# Reshaping a nanobody against a bacterial zinc ribbon protein

A glycine just beyond a pair of cysteines is the most distinctive residue of this site, offering bare backbone beside a helical surface rich in methionine and phenylalanine. It belongs to the target, a putative zinc ribbon domain-containing protein from bacteria, and the binder was a 120-residue nanobody. All structures and verdicts on binding here came from computation, not experiment.

Target sequence: MDKSYKNCQSCGMPMKKDPNKGGTNSDGTKSLLYCSYCYCNGKFTQPDFTVNEMKNFCKGKMKEMGFPGFLAGIFTSGIPKLERWKKQ

Starting nanobody: QVQLQESGGGSVQAGGSLRLSCVASGSDFSSKYYDWYRQAPGKQRELVAGITNTLIIAYGDFVKGRFTISRDNAKNTVYLQMDSLKPEDTAVYYCAAIEAEGNWPVDRYWGHGTQVTVSS

Predicted complex (target, then binder):
Amino acid sequence: MDKSYKNCQSCGMPMKKDPNKGGTNSDGTKSLLYCSYCYCNGKFTQPDFTVNEMKNFCKGKMKEMGFPGFLAGIFTSGIPKLERWKKQ
Amino acid sequence: QVQLQESGGGSVQAGGSLRLSCVASGSDFSSKYYDWYRQAPGKQRELVAGITNTLIIAYGDFVKGRFTISRDNAKNTVYLQMDSLKPEDTAVYYCAAIEAEGNWPVDRYWGHGTQVTVSS
Repeated sequence: MDKSYKNCQSCGMPMKKDPNKGGTNSDGTKSLLYCSYCYCNGKFTQPDFTVNEMKNFCKGKMKEMGFPGFLAGIFTSGIPKLERWKKQ
Repeated sequence: QVQLQESGGGSVQAGGSLRLSCVASGSDFSSKYYDWYRQAPGKQRELVAGITNTLIIAYGDFVKGRFTISRDNAKNTVYLQMDSLKPEDTAVYYCAAIEAEGNWPVDRYWGHGTQVTVSS
């Protein structure tokens, strides 16, 4: 699986904005799918989040940045299509 | 950097119409999201309408079908058609450009605003 993504496949944030350049796999290598805020040592940092909990968390962050709720909804509507959430 | 210039404001009687324009320069217009906000004296700035780079549109609840946002990528311009205007629509209207990357907004840029005044 050599596919890499421009955005985190858990939360949708751009990978190039991740100061750690990706999360870590269990073998210590960098993840090609997930940012460091979401993924460490082969595990998600919020392992019990549902896709809706991730959407709400991200909406909250966007509202803190000053974006209105229904625009935050538009940005987060793509989260269920990300690789982490497709198995739900 | 994005530079935004609003125009089309002015005074109108209740029931009238105005068309606001927002000309963007300084970066790739077609990849960005654009919003219209308004702010009346002593009130918080509130969203009027937003439009994505894939033409998904949202409106504030108070709009009730009276306003229409659109964009013309060839002219680097975002429009707000305002019909059935009411005195409570009186405000300074601001264009905002939003850079998004992945599923996240990363930057927002504001225009200088254009005054809309609706007389009863």

Numbering is sequential along each chain rather than by an antibody scheme. In the starting model, the nanobody's CDR3 loop hydrogen-bonded to that glycine, Gly12, and set Trp104 against the target's Met13, Cys58, Lys61, Met62 and Met65. Next to it, binder Pro105 met target Met62, Phe67 and Phe75, while CDR2 and the framework covered target Pro68, Phe70 and Ile74.

## 1. Val106Ala

Checked in silico, Val106Ala looked like a wash. The CDR3 valine had only grazed target Pro14, and alanine similarly brushed target Lys17, while binder Asn103 picked up target Gly78. Trimming such a peripheral side chain apparently cost little. The starting design remained the running best.

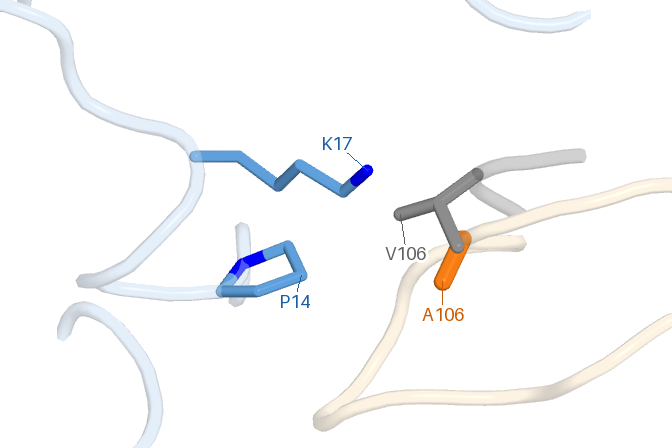
Val106Ala near target Pro14 and Lys17, with the old side chain gray, the new one orange and target residues blue. Only one of the repeated predictions is pictured each time, with dashes for its possible hydrogen bonds; the description keeps to bonds found in a majority of the models.

## 2. Gly102His/Pro105Val

Should Gly102His/Pro105Val be made, the prediction was that recognition of the target would deteriorate sharply. Binder Gly102 had lain lightly against target Asn7 and Gly12, and Pro105 against the hydrophobic patch, but the candidate could not be placed reliably. Glycine permits unusual backbone angles and proline restrains them, so either loss might have reshaped CDR3. Neither mutation was kept.

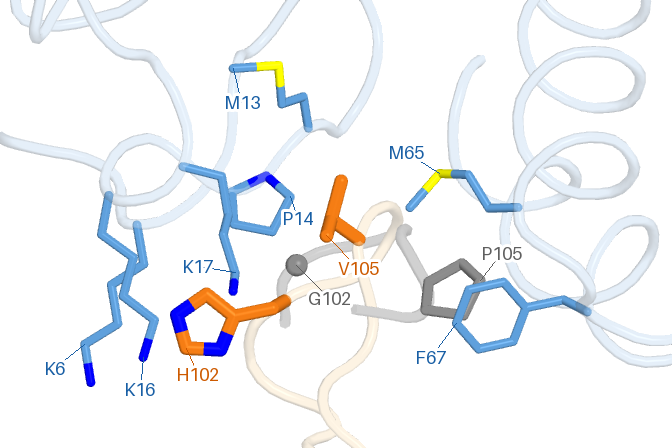
Gly102His/Pro105Val, with target residues including Met13, Pro14, Met65 and Phe67.

## 3. Glu101Leu

Glu101Leu rendered the binder neither more nor less potent in the model. The CDR3 glutamate had rested on target Pro14 and formed a salt bridge with target Lys16; leucine retained only the proline contact. The bridge therefore seemed dispensable, perhaps because water competes well for exposed charges. Glutamate stayed.

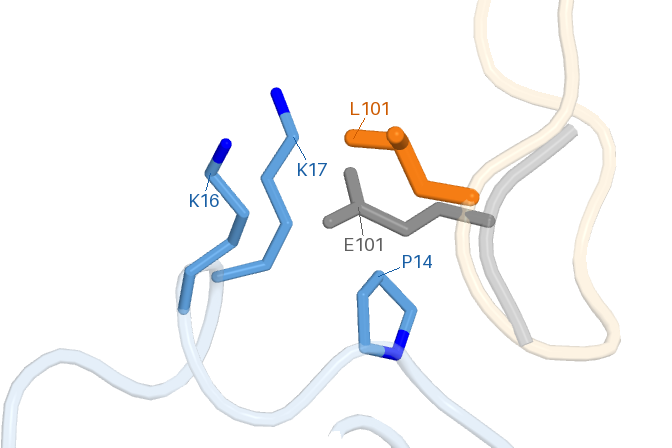
Glu101Leu beside target Pro14, Lys16 and Lys17.

## 4. Asn103Leu

With Asn103Leu in place, the binder was predicted to outperform the running best by a wide margin. This CDR3 residue gave up its hydrogen bond to target Asn7 but kept the backbone-to-backbone bond with target Gly12. Leucine also reached the target's Gly78, Ile79 and Leu82. Covering that nonpolar surface was probably worth much more than the lost polar contact, and this candidate became the running best.

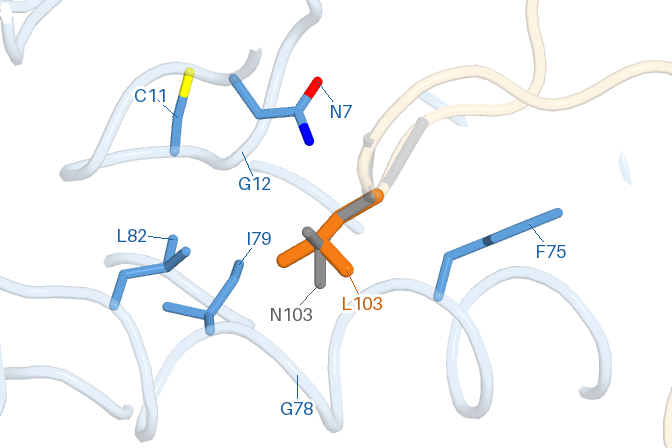
Asn103Leu among target Asn7, Gly12, Gly78, Ile79 and Leu82.

## 5. Glu101Tyr/Pro105Val

Swapped into the running best, Glu101Tyr/Pro105Val severely impaired predicted binding. It removed both the binder glutamate that paired with target Lys16 and the proline that met target Met62, Phe67 and Phe75, and no dependable complex emerged. The earlier tolerance of leucine at 101 cast suspicion on Val105, although a bulky tyrosine could have caused trouble of its own. The pair was discarded.

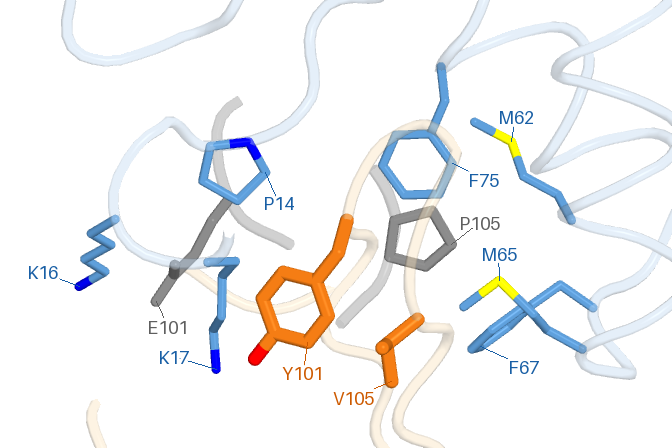
Glu101Tyr/Pro105Val laid onto the earlier design's pose, with target Pro14, Lys16, Met62, Phe67 and Phe75.

## 6. Asp35Tyr/Pro105Phe

Asp35Tyr/Pro105Phe looked like a major downgrade in silico. Binder Asp35, in CDR1, had skimmed target Pro68, Phe70 and Leu71, while Pro105 sat against the neighbouring hydrophobic patch. With aromatic rings at both positions, the binding mode became uncertain. Crowding was plausible but could not be pinned on either mutation, and both were dropped.

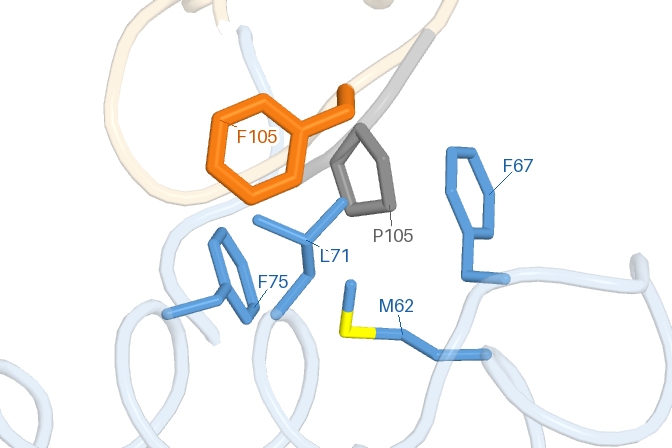
The Pro105Phe mutation with target Met62, Phe67, Leu71 and Phe75.

## 7. Leu103Met

Were Leu103Met made, recognition was expected to deteriorate. Methionine kept the backbone bond to target Gly12 and met the same target residues, including Gly78, Ile79 and Leu82, so the contacts did not explain the loss. A more flexible, unbranched side chain may simply have settled less snugly. Leucine was retained.

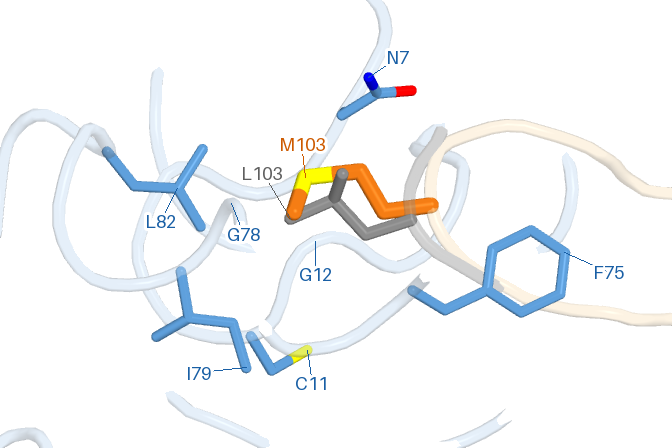
Leu103Met facing target Gly12, Gly78, Ile79 and Leu82.

## 8. Leu103Ile/Pro105Val

Leu103Ile/Pro105Val rendered the binder far less potent by prediction. The complex was too uncertain to show what became of the leucine's hold on target Gly12 and Ile79, or the proline's on target Phe67 and Phe75. Both replacements branch at the beta carbon, which may have strained the loop on either side of binder Trp104. The running best stood.

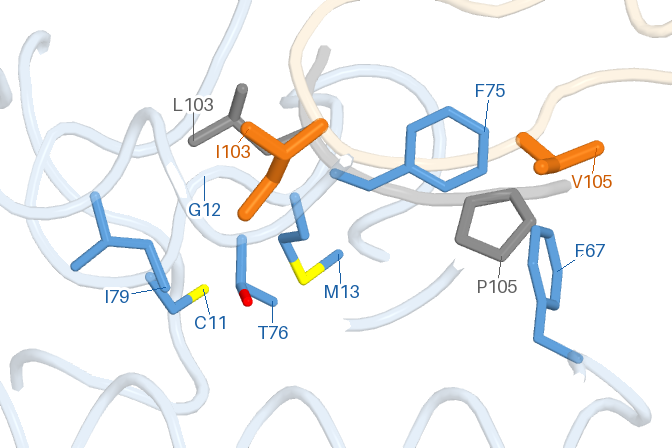
Leu103Ile/Pro105Val, with target Gly12, Phe67, Phe75 and Ile79.

## 9. Gly50Asp/Ile57Thr

With Gly50Asp/Ile57Thr in CDR2, the binder outperformed the running best in the calculations. Gly50 had only just reached target Phe70, whereas aspartate lay against target Pro68, Phe70 and Leu71. Ile57 had made no lasting contact, and threonine brushed Phe70. Binder Thr52 and Ile56 also came to rest on that ring.

A closer fit around Phe70 was the likely benefit, even though aspartate is an unusual partner for a nonpolar surface. Neither mutation was tried alone, so the credit belonged to the pair, and both were carried forward.

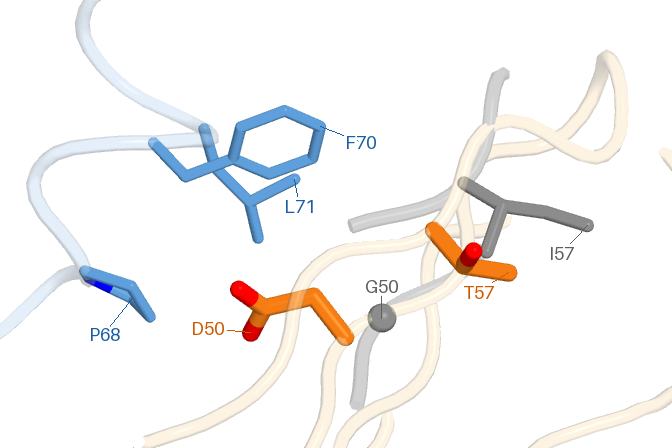
Gly50Asp/Ile57Thr beside target Pro68, Phe70 and Leu71.

## 10. Thr54Ser

Introduced into the running best, Thr54Ser did not appreciably alter computed binding. Neither residue made persistent contact with the target from this CDR2 position, so the missing methyl group presumably had little to contribute. Threonine stayed.

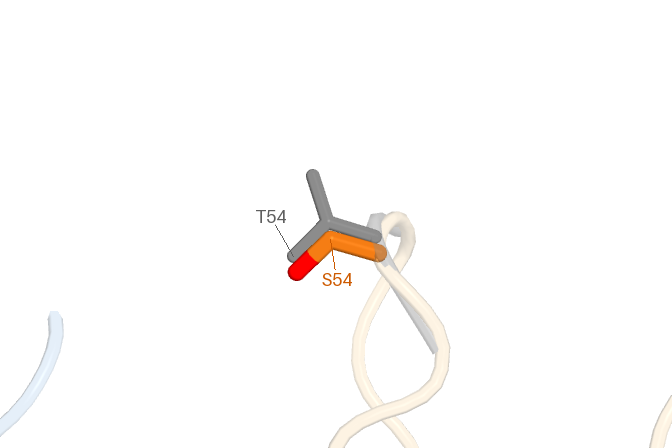
Thr54Ser, with no target residue close enough to be drawn.

## 11. Asp28Thr/Leu103Ile

Checked in silico, Asp28Thr/Leu103Ile looked like a steep downgrade. Binder position 28, in CDR1, stayed clear of the target before and after. At 103, isoleucine still met target Gly12, Gly78 and Ile79 but lost both target Leu82 and the backbone bond to Gly12. Branching so near the main chain was the likelier culprit, though an indirect effect of Thr28 could not be excluded. Neither mutation was adopted.

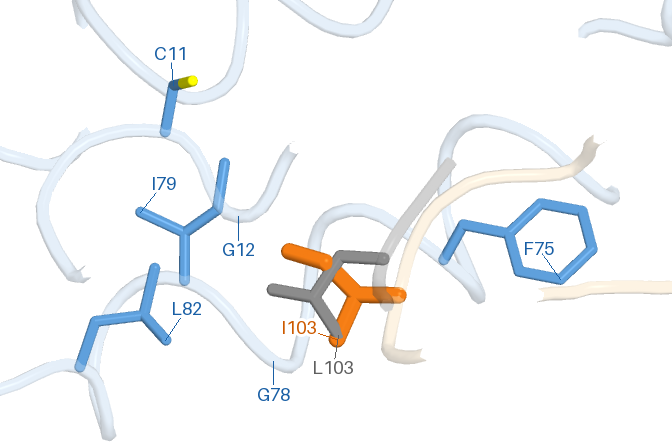
The Leu103Ile mutation with target Gly12, Gly78, Ile79 and Leu82.

## 12. Ala58Gly

Should Ala58Gly be made, recognition would deteriorate, according to the model. The CDR2 alanine had pressed against target Phe70, which glycine could scarcely reach. Even one methyl group seemed to matter beside this ring, and glycine may also have loosened the binder's backbone. Alanine was kept.

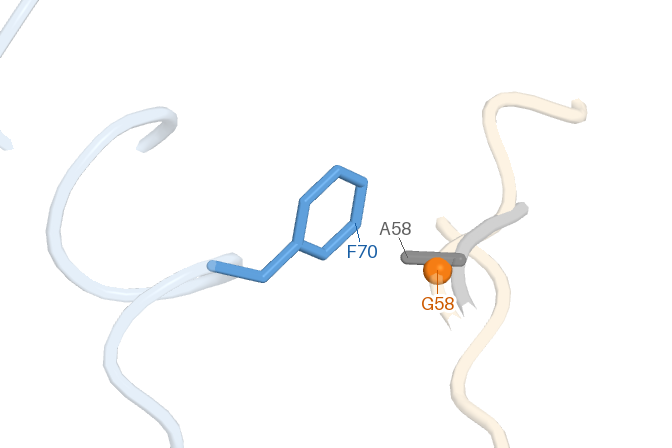
Ala58Gly next to target Phe70.

## 13. Gly102Met/Asp107Ser

Gly102Met/Asp107Ser left the binder much less potent in the prediction. Both CDR3 residues had made only glancing contacts, Gly102 with target Asn7 and Gly12, and Asp107 with target Phe67, yet the candidate found no convincing placement. Either might have been supporting the loop's shape, and both mutations were set aside.

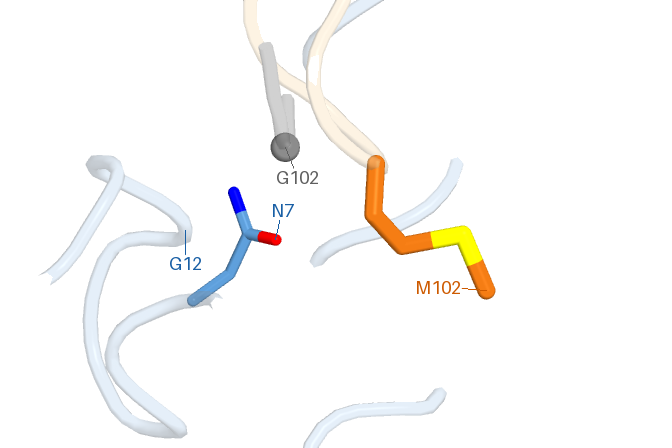
The Gly102Met mutation near target Asn7 and Gly12.

## 14. Gly102Asp

With Gly102Asp in place, the binder was computed to underperform the running best heavily. Aspartate leaned on target Asn7, which glycine had merely grazed, and binder Trp104 gained target Pro14. However, binder Leu103 lost its backbone bond to target Gly12. This single mutation suggested that a side chain at 102 disturbs the adjacent backbone pairing, consistent with the histidine and methionine candidates. Glycine remained.

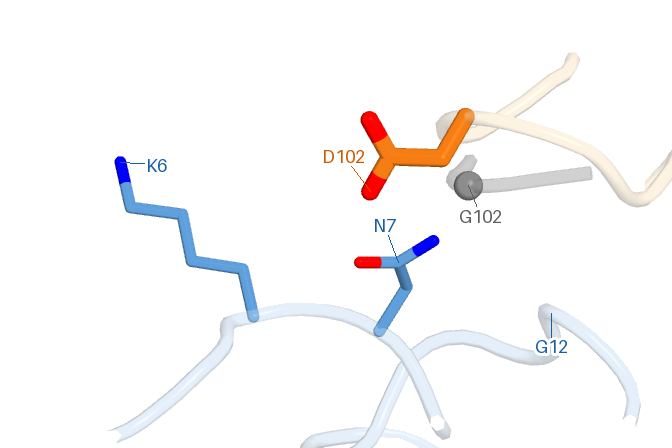
Gly102Asp beside target Lys6, Asn7 and Gly12.

## 15. Asp35Asn

Swapped into the running best, Asp35Asn boosted predicted binding. Both side chains only brushed target Pro68 and Leu71 from CDR1, so the contacts offered no explanation. A neutral amide of similar size may have been easier to bury against nonpolar residues, particularly with binder Asp50 facing the same patch. The mutation was carried forward.

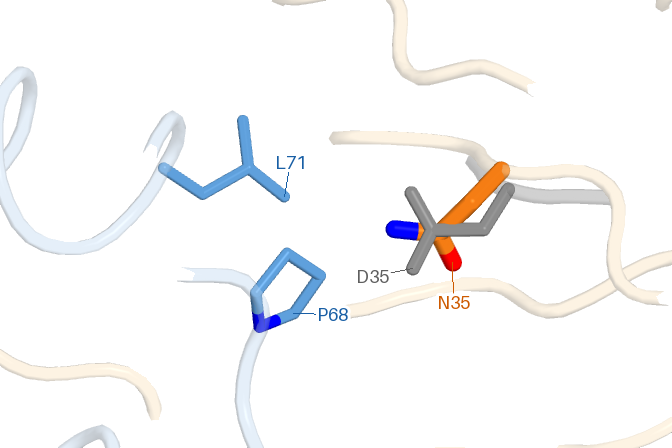
Asp35Asn near target Pro68 and Leu71.

## 16. Asp50Leu

In silico, Asp50Leu looked like a large downgrade. Leucine kept target Phe70 and Leu71 but lost target Pro68, and binder Thr52 came away from Phe70. A greasier side chain was evidently not enough here; the bulkier leucine may have upset the seating of CDR2. Aspartate was retained.

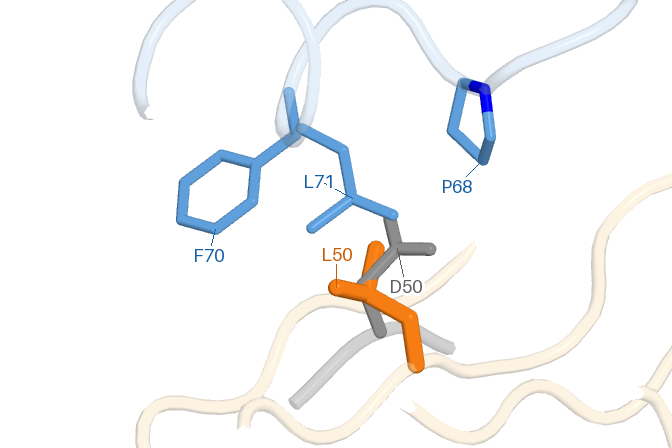
Asp50Leu against target Pro68, Phe70 and Leu71.

## The design that emerged

The overall best was candidate 15, carrying Asp35Asn/Gly50Asp/Ile57Thr/Asn103Leu. Its predicted binding was far better than that of the starting nanobody, and its interface was modelled with confidence.

Final nanobody: QVQLQESGGGSVQAGGSLRLSCVASGSDFSSKYYNWYRQAPGKQRELVADITNTLITAYGDFVKGRFTISRDNAKNTVYLQMDSLKPEDTAVYYCAAIEAEGLWPVDRYWGHGTQVTVSS

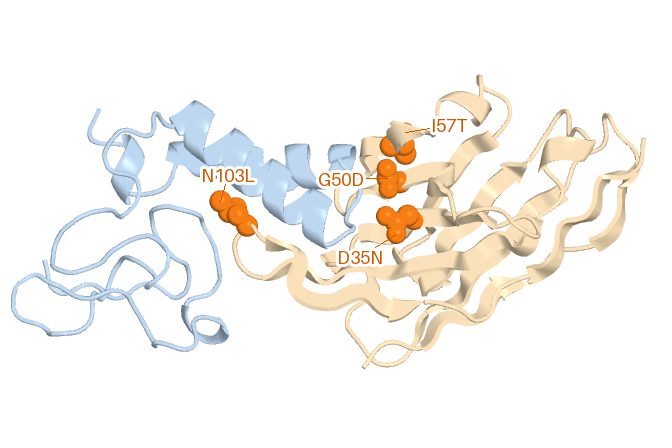
The whole final complex, with the target pale blue, the binder pale orange and the side chains that differ from the start as orange spheres.

## What this target wants from a binder

The predictions favored a CDR3 that paired its backbone with target Gly12 and covered the surrounding nonpolar surface. That meant glycine at binder position 102 and leucine at 103, reaching target Gly78, Ile79 and Leu82; asparagine and methionine at 103 did less well. Binder Trp104, never mutated, lay among the target's methionines and hydrogen-bonded to the backbone of target Cys11, while binder Arg108 bonded to that of target Gly66. Every candidate lacking binder Pro105 fared very poorly, although each carried a second mutation.

Around target Pro68, Phe70 and Leu71, the models favored compact side chains on the binder: neutral asparagine at 35, aspartate at 50 together with threonine at 57, and alanine at 58. Binder positions 54, 101 and 106 tolerated the single mutations tried. The changes to avoid, by these predictions, were a side chain at 102, leucine at 50, glycine at 58, and probably beta branching at 103 or the loss of proline at 105.